# A nanobody against a Planctomycetaceae carrier domain-containing protein

Target, a carrier domain-containing protein from Planctomycetaceae: MQKTEFLELLDELFDLQPGTVQATDDIQKIPGWGSLSFVGLIALIDEEYGVEISPTQILGSGQVNELITQIQTALTARQAA

Starting nanobody, numbered sequentially along the chain: QVQLVESGGGLVQAGDSLTLSCAASGRTSSISALGWFRQHPGKEREFVASITSSRGSTYYADSVKGRFTISRDDVKNMVYLQMNSLKPEDTAVYYCAAVVIERVGPRREFYFYWGQGTQVTVSS

This is the structural model for those sequences.
């Protein structure tokens, strides 16, 4: 998983110019964050990475880099299974 | 391009069960995820549950986990919310929602749809 590729996916989800979302951004403060983008994020992660990240993990991540870490951890665990 | 219609709401007593249904029509093959939200009086809509199309993965808010179950019937284009052990705190308008993710060249476009809502009232 490339960090910059995931940031670009978030730019797309929030309908922002490429390069807008940064790893240090608070997810819940990104312009366009809300109920529907939250479900969009869940669907995006499932489709792109084939891993399950719970709503609690997403909401508890704070910064985007913490969410990236959780996705990377889930990918590693899936490979071990 | 996607229409959602909820049904099954009503008045029940604490401890009862209730099943909500959401009928999807239109370009339903494009749906990437379906979900349920609820809105308490005077508050913003909050996430309840979702199910993804790609893997059928289910996700729940902590407040309903263990009591609510989301499921779908792909043949009928229906999504269901089974609500067990209902509490007065579950009183809200419940909305069905859909997310469509489409690739347009190198970029993805996200489209969001809501249903009209169905009232659930749980009396103590």
């Amino acid at each position: 998983m490339q960090k910059t590729e995931f940031l670009e996916l978030l730019d797309e989800l929030f309908d922002l110019q490429p390069g807008t979302v940064q790893a240090t951004d608070d997810i819940q403060k990104i312009p366009g964050w809300g109920s529907l983008s939250f479900v969009g994020l869940i669907a995006l992660i499932d489709e792109e990475y084939g891993v399950e990240i719970s709503p609690t993990q997403i909401l508890g991540s704070g910064q985007v880099n913490e969410l990236i870490t959780q996705i990377q951890t889930a990918l590693t665990a899936r490979q071990a299974a | 391009q996607v229409q959602l219609v909820e049904s099954g709401g009503g008045l029940v007593q604490a401890g009862d069960s209730l099943t909500l249904s959401c009928a999807a029509s239109g370009r339903t093959s494009s749906i990437s995820a379906l979900g349920w939200f609820r809105q308490h009086p005077g508050k913003e809509r909050e996430f309840v549950a979702s199910i993804t199309s790609s893997r059928g993965s289910t996700y729940y808010a902590d407040s309903v986990k263990g009591r609510f179950t989301i499921s779908r019937d792909d043949v009928k284009n229906m999504v269901y919310l089974q609500m067990n052990s209902l509490k007065p705190e579950d009183t809200a308008v419940y909305y069905c929602a859909a997310v469509v993710i489409e690739r347009v060249g190198p970029r993805r476009e996200f489209y969001f749809y809501w249903g009209q809502g169905t009232q659930v009232t749980v009396s103590s």

Every structure here was computed rather than measured, and every statement about binding is a prediction drawn from a modelled interface.

## CDR3 and the acidic patches

After the first step, E102R/P106S/E109L, the binder was predicted to match the starting design in affinity. All three mutations lay in CDR3. Positions 102 and 109 had no lasting contact with the target before or after, and Ser106 only grazed target Glu12, as the proline had. Changing charges that did not engage the target apparently offered little, and the starting design remained the parent.

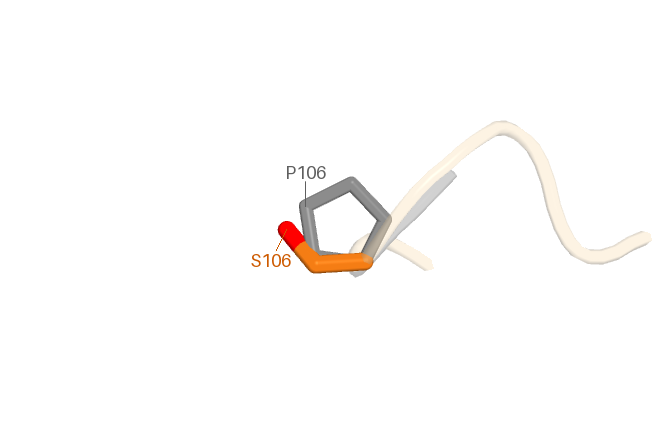
P106S, with no target residue near enough to draw; close-ups show the old side chain in gray, the new one in orange and target residues in blue. These views use one predicted model apiece and draw its polar contacts as dashes; the text follows the consensus of the predictions, so the two can differ.

Variant S32K/F110I was predicted to preserve affinity and was not kept. In CDR1, Lys32 formed a salt bridge with target Glu47, which the serine had hardly reached. In CDR3, Ile110 held the phenylalanine's contacts with target Glu12 and Leu13 but fell short of Leu44. Several hydrogen bonds disappeared elsewhere, so gains and losses may have cancelled.

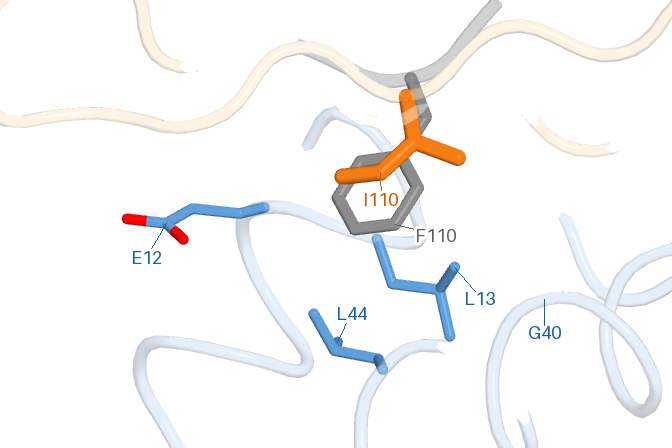
F110I beside target Glu12, Leu13, Gly40 and Leu44.

S54R/Y111S was flagged as probably indistinguishable from the parent in binding. Ser54 in CDR2 had hydrogen-bonded to target Asp46, whereas arginine lay against Glu47 and bonded to its backbone, seemingly an even trade. Binder position 111 stayed clear of the target with either side chain.

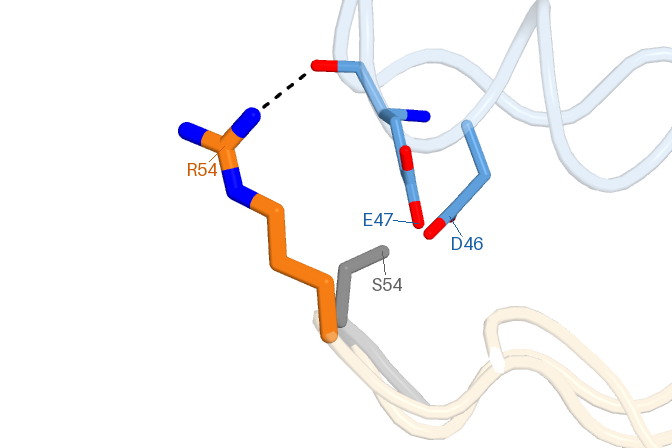
S54R beside target Asp46 and Glu47.

After S54Q/R107D, modelled affinity was again level with the parent. Gln54 gave up the bond to target Asp46 and rested against Glu47. Asp107 lost the arginine's hydrogen bonds to the backbone of target Asp11 and Leu16 and put a negative charge near Glu12, while binder Arg108 lost its salt bridge to that glutamate. These losses made the even result surprising, and suggested that the polar contacts here contributed little.

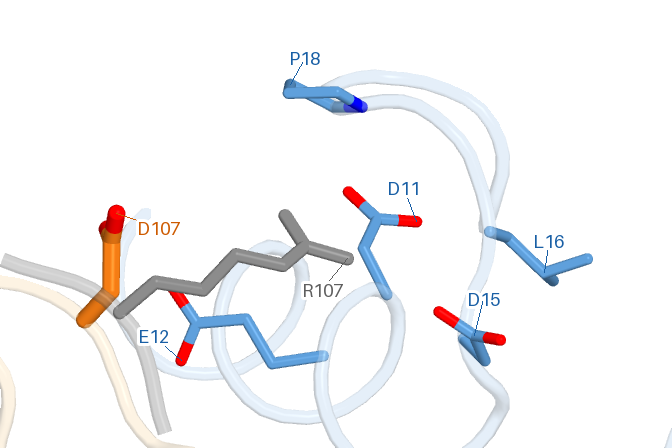
R107D beside target Asp11, Glu12, Asp15, Leu16 and Pro18.

## The central helix and its flanks

Variant A33I/S54R/P106G was predicted to enhance affinity greatly and became the parent. Ala33 in CDR1 had only skimmed target Val39 and Ala43, but isoleucine settled against both and reached Ile42, covering a nonpolar stretch of the central helix. Arg54 and Gly106 made only glancing contact, although binder Arg107 gained a salt bridge to target Asp15. Since S54R had already appeared in a neutral variant, Ile33 was the likeliest source of the gain, but it was never tested alone.

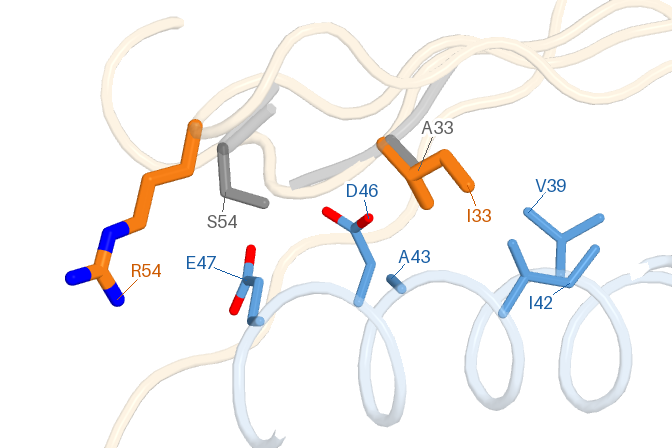
A33I and S54R beside target Val39, Ile42, Ala43, Asp46 and Glu47.

S53V/R107G came out as probably binding no differently from this new parent, and was set aside. Binder position 53 had no stable contact either way. Gly107 gave up the salt bridge to target Asp15 and the backbone bonds to Asp11 and Leu16, while binder Arg103 gained a salt bridge to target Glu48. Once more, Arg107 looked dispensable.

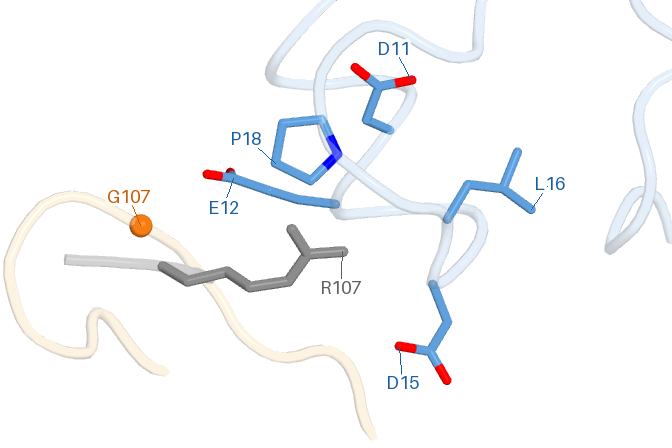
R107G beside target Asp11, Glu12, Asp15, Leu16 and Pro18.

After R108Y/F112W, the model showed a large loss of affinity relative to the parent. Tyr108 traded salt bridges with target Glu12 and Glu48 for hydrogen bonds and added contact with Leu44. Trp112 kept target Leu36 but shifted from Ser37 toward Val39 and Gly40. Farther away, the binder's framework Phe47 lost target Ile42 and Pro55, and binder Thr52 lost its bond to Asp46. The bulkier rings may have pushed the nanobody out of position, though their effects could not be separated.

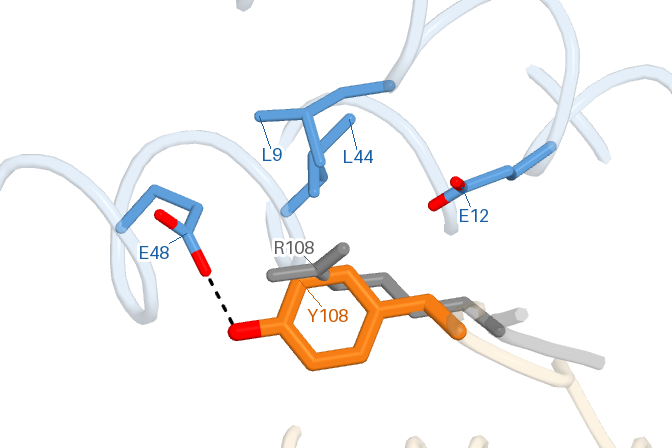
R108Y beside target Leu9, Glu12, Leu44 and Glu48.

Variant S32Y/L34M was predicted to be affinity-enhancing and was carried forward. Ser32 had offered a hydrogen bond to target Glu47. Tyrosine laid its ring along Ala43, Leu44 and Glu47 and hydrogen-bonded to Glu48, a good match for a helix surface where nonpolar residues meet acidic ones. Binder Thr52 also gained a bond to target Glu47. Met34, like the leucine before it, did not engage the target, which pointed to the tyrosine as the probable cause.

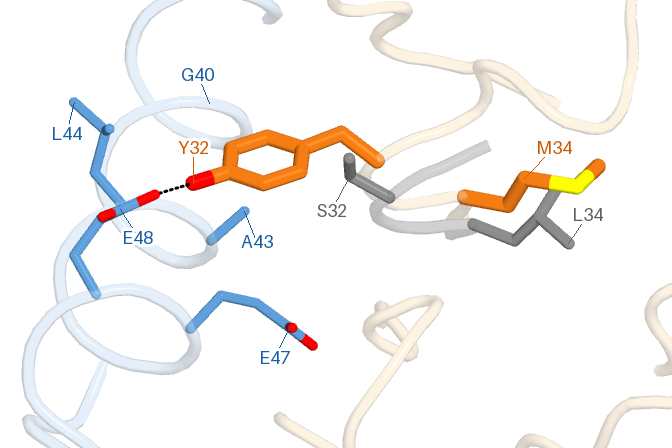
S32Y and L34M, shown with target Gly40, Ala43, Leu44, Glu47 and Glu48.

## CDR2 and the two ends of the CDR3 contact

S53A/R54L was flagged as probably equal to the parent in affinity and was not adopted. Binder position 53 still only brushed target Glu47. Leu54 lost the salt bridge that arginine had by then formed with Glu47, but retained the side-chain contact and the hydrogen bond from its own backbone. A positive charge therefore seemed unnecessary at position 54.

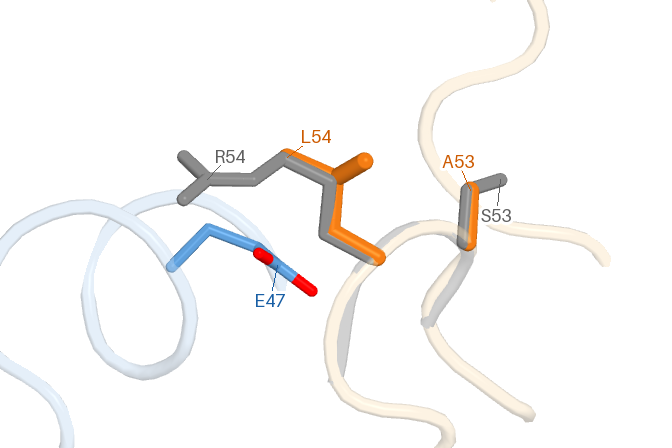
R54L and S53A beside target Glu47.

After R55K/F112I, predicted affinity fell far below the parent's. Arg55 in CDR2 had made a salt bridge to target Asp46, bonded to its backbone and lain against Glu47 and Gly50. Phe112 in CDR3 had covered target Leu36 and Ser37. The variant could not be placed reliably on the target, so its new contacts were unknown. Lysine lacks arginine's broad hydrogen-bonding group and isoleucine lacks a flat ring, and either difference could have mattered.

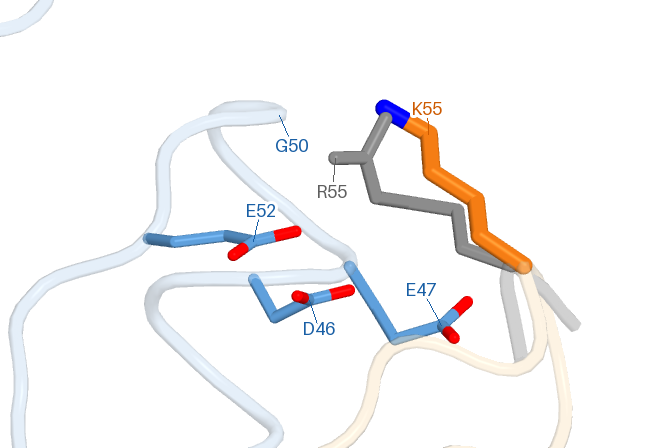
R55K, laid onto the parent's pose, beside target Asp46, Glu47, Gly50 and Glu52.

Variant T58L/R108N was predicted to raise affinity and became the parent. Leu58 in CDR2 made only marginal contact with target Glu52, where threonine had made none that lasted. Asn108 gave up the salt bridges to target Glu12 and Glu48 and the contact with Leu9, but kept the backbone bond to Glu12 and added a side-chain bond to it. A compact polar residue may have fitted well there. However, binder Phe110 also lost target Leu44, and the contacts did not clearly explain the gain.

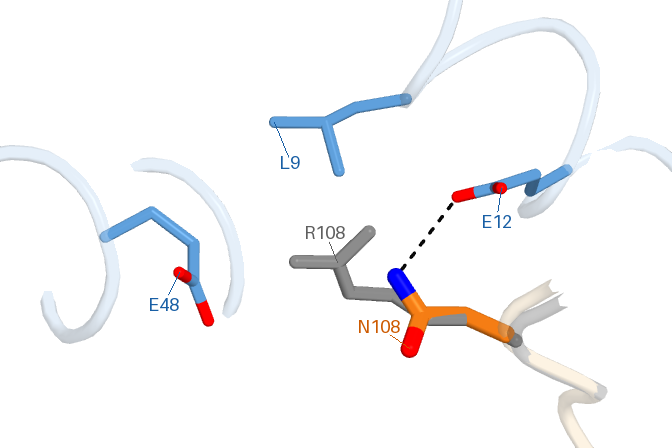
R108N beside target Leu9, Glu12 and Glu48.

S57I/R107N/F110W was flagged as probably binding far more loosely than the parent. Ile57 in CDR2 could not make the serine's hydrogen bonds to target Asp46 and Glu52, and Asn107 lost the bond to the backbone of Leu16. Trp110 extended to target Gly40 and Leu44, while binder Tyr32 lost Leu44 and binder Phe47 lost Ile42. Because position 107 had tolerated other changes, the missing serine hydroxyl or crowding by tryptophan was the more plausible cause.

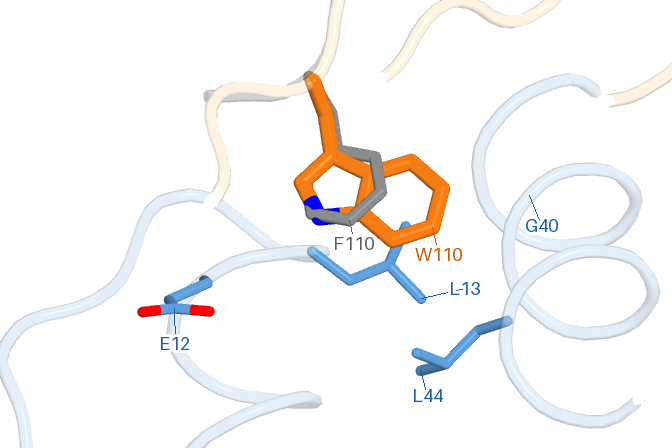
F110W beside target Glu12, Leu13, Gly40 and Leu44.

## CDR1 and the helix face

After Y32S/R107G, the binder was expected to lose affinity relative to the parent. Ser32 hardly reached target Ala43 and Glu47, and the contact with Leu44 and the bond to Glu48 were gone. Gly107 lost the backbone bond to target Leu16, but R107G had earlier been part of a neutral variant. The loss therefore probably came from removing the tyrosine.

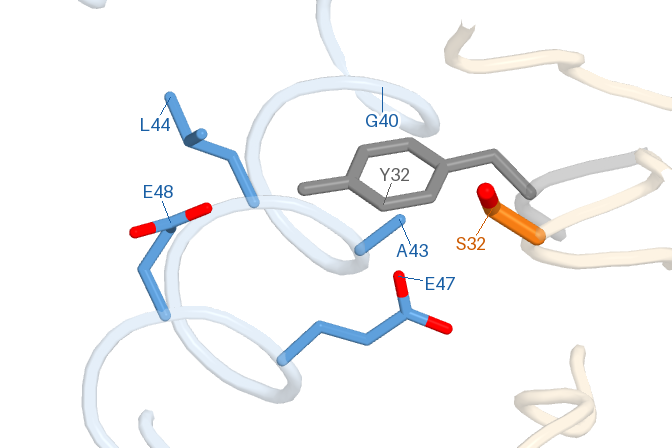
Y32S beside target Gly40, Ala43, Leu44, Glu47 and Glu48.

Variant Y32K/V99S was predicted to lower affinity sharply. Lys32 only skimmed target Ala43 and Glu47, without the salt bridge it had made in the second step. Val99 in CDR3 had sat against target Val39 and Gly40, whereas serine kept just a faint contact with Gly40. Both mutations removed nonpolar cover from the same helix, which may explain the size of the drop.

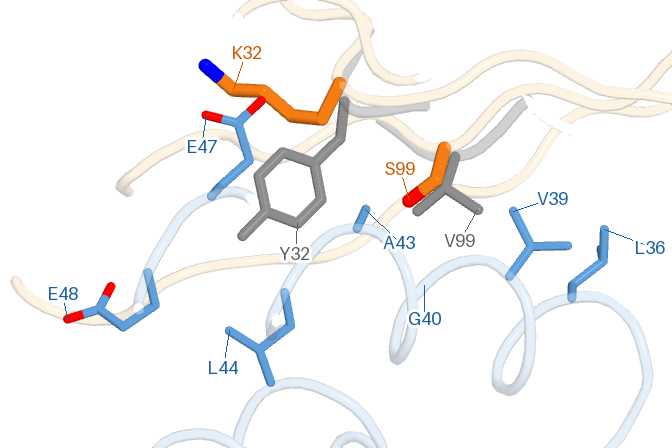
Y32K and V99S beside target Leu36, Val39, Gly40, Ala43, Leu44, Glu47 and Glu48.

## The CDR3 aromatics and the CDR2 turn

F112I/Y113R was flagged as probably a far weaker binder than the parent. The model found no dependable arrangement for the complex. In the parent, Tyr113 had only brushed target Leu36, while Phe112 had rested firmly against Leu36 and Ser37. This second appearance of F112I, with a different partner, strengthened the suspicion that the phenyl ring was needed.

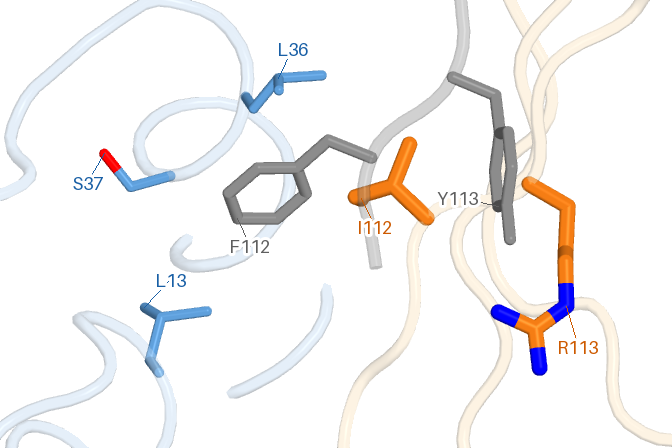
F112I and Y113R, shown with target Leu13, Leu36 and Ser37.

After F110I/F112L, predicted affinity was also far below the parent's, again with no trustworthy bound structure. The mutations removed the rings that had met target Glu12 and Leu13, and Leu36 and Ser37, respectively. F110I had been tolerated alongside S32K in the starting design, so suspicion fell mainly on position 112. Nonpolar character alone did not appear to be enough there.

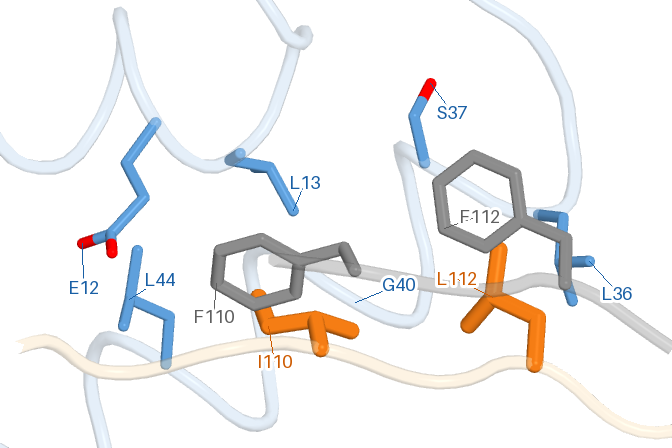
F110I and F112L, shown with target Glu12, Leu13, Leu36, Ser37, Gly40 and Leu44.

Variant Y32S/R55H was predicted to be affinity-lowering. Ser32 hydrogen-bonded to target Glu47 but gave up the tyrosine's broad contact with the helix. His55 still bonded to target Asp46, but lost the salt bridge and the contacts with Glu47 and Gly50, and binder Tyr59 lost its hold on Asp46. Y32S had already accompanied a similar decline, so the cost of the histidine remained uncertain.

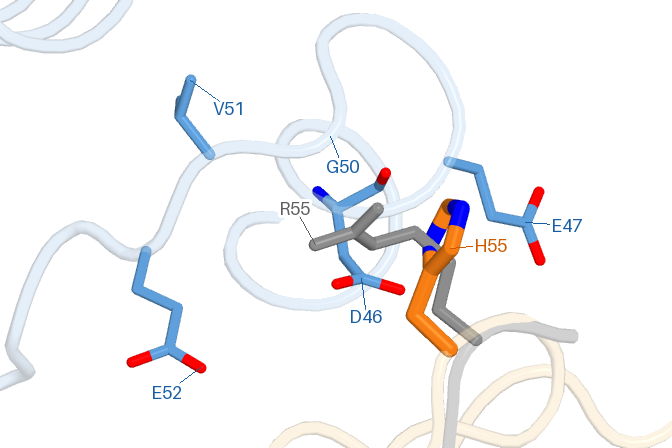
R55H beside target Asp46, Glu47, Gly50, Val51 and Glu52.

G56Y/F110M was flagged as probably binding much more weakly than the parent. Gly56 in CDR2 had grazed target Glu47, and tyrosine found no stable contact. Met110 kept target Leu13 but moved from Glu12 to Gly40. Binder Tyr32 lost target Leu44, binder Phe47 lost Ile42, and binder Arg55 lost its bond to the Asp46 backbone. Replacing glycine may have strained the CDR2 turn, although the methionine could also have been responsible.

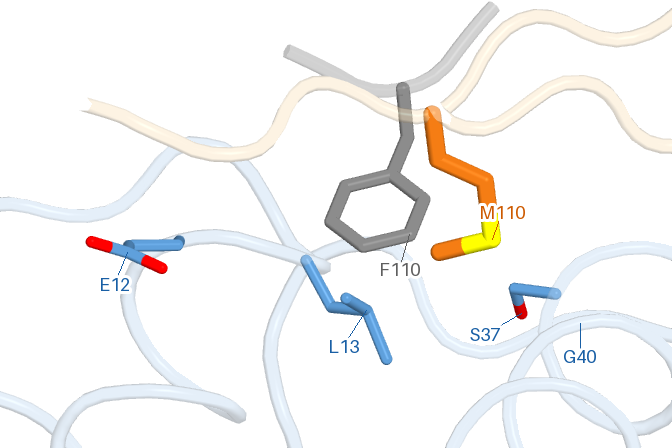
F110M beside target Glu12, Leu13, Ser37 and Gly40.

## The whole interface

The best design overall came from the T58L/R108N step and carried S32Y/A33I/L34M/S54R/T58L/P106G/R108N. Its interface was modelled with confidence, and it was predicted to bind far better than the starting nanobody.

Final sequence: QVQLVESGGGLVQAGDSLTLSCAASGRTSSIYIMGWFRQHPGKEREFVASITSRRGSLYYADSVKGRFTISRDDVKNMVYLQMNSLKPEDTAVYYCAAVVIERVGGRNEFYFYWGQGTQVTVSS

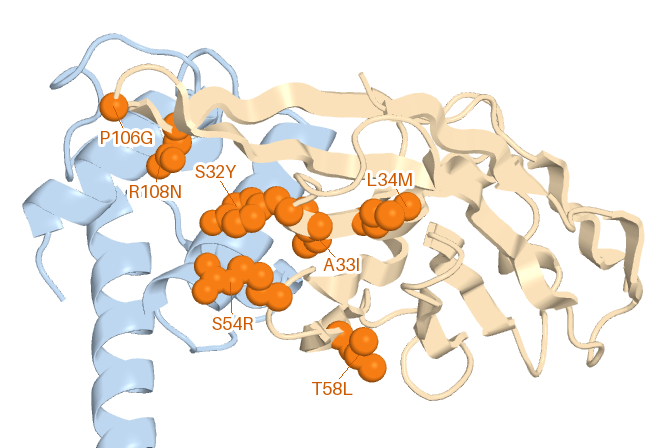
The final complex, with the target in pale blue, the binder in pale orange and the side chains that differ from the start as orange spheres.

The predictions favored close nonpolar cover of the target helix running from Ser35 to Glu48. On the binder, that meant isoleucine at 33 against target Val39, Ile42 and Ala43, and tyrosine at 32 across Ala43 and Leu44 with a bond to Glu48. Binder Val99 and the framework residues Phe37, Phe47 and Trp114 completed the cover. Phenylalanine was favored at 112, over target Leu36 and Ser37, as every variant that replaced it was predicted to be far weaker. It was also the safest choice at 110, against target Glu12 and Leu13.

Around target Asp46, Glu47 and Glu52, the models favored the hydrogen-bond network of binder Thr52, Arg55, Ser57 and Tyr59, with glycine retained at 56. Asparagine at 108 suited target Glu12. Binder positions 53, 54 and 107 tolerated varied side chains, and more salt bridges did not reliably mean tighter predicted binding. Although mutations were always tested in combination, the predictions argued against tryptophan at 110 or 112, serine or lysine in place of Tyr32, serine at 99, and a nonpolar side chain at 57.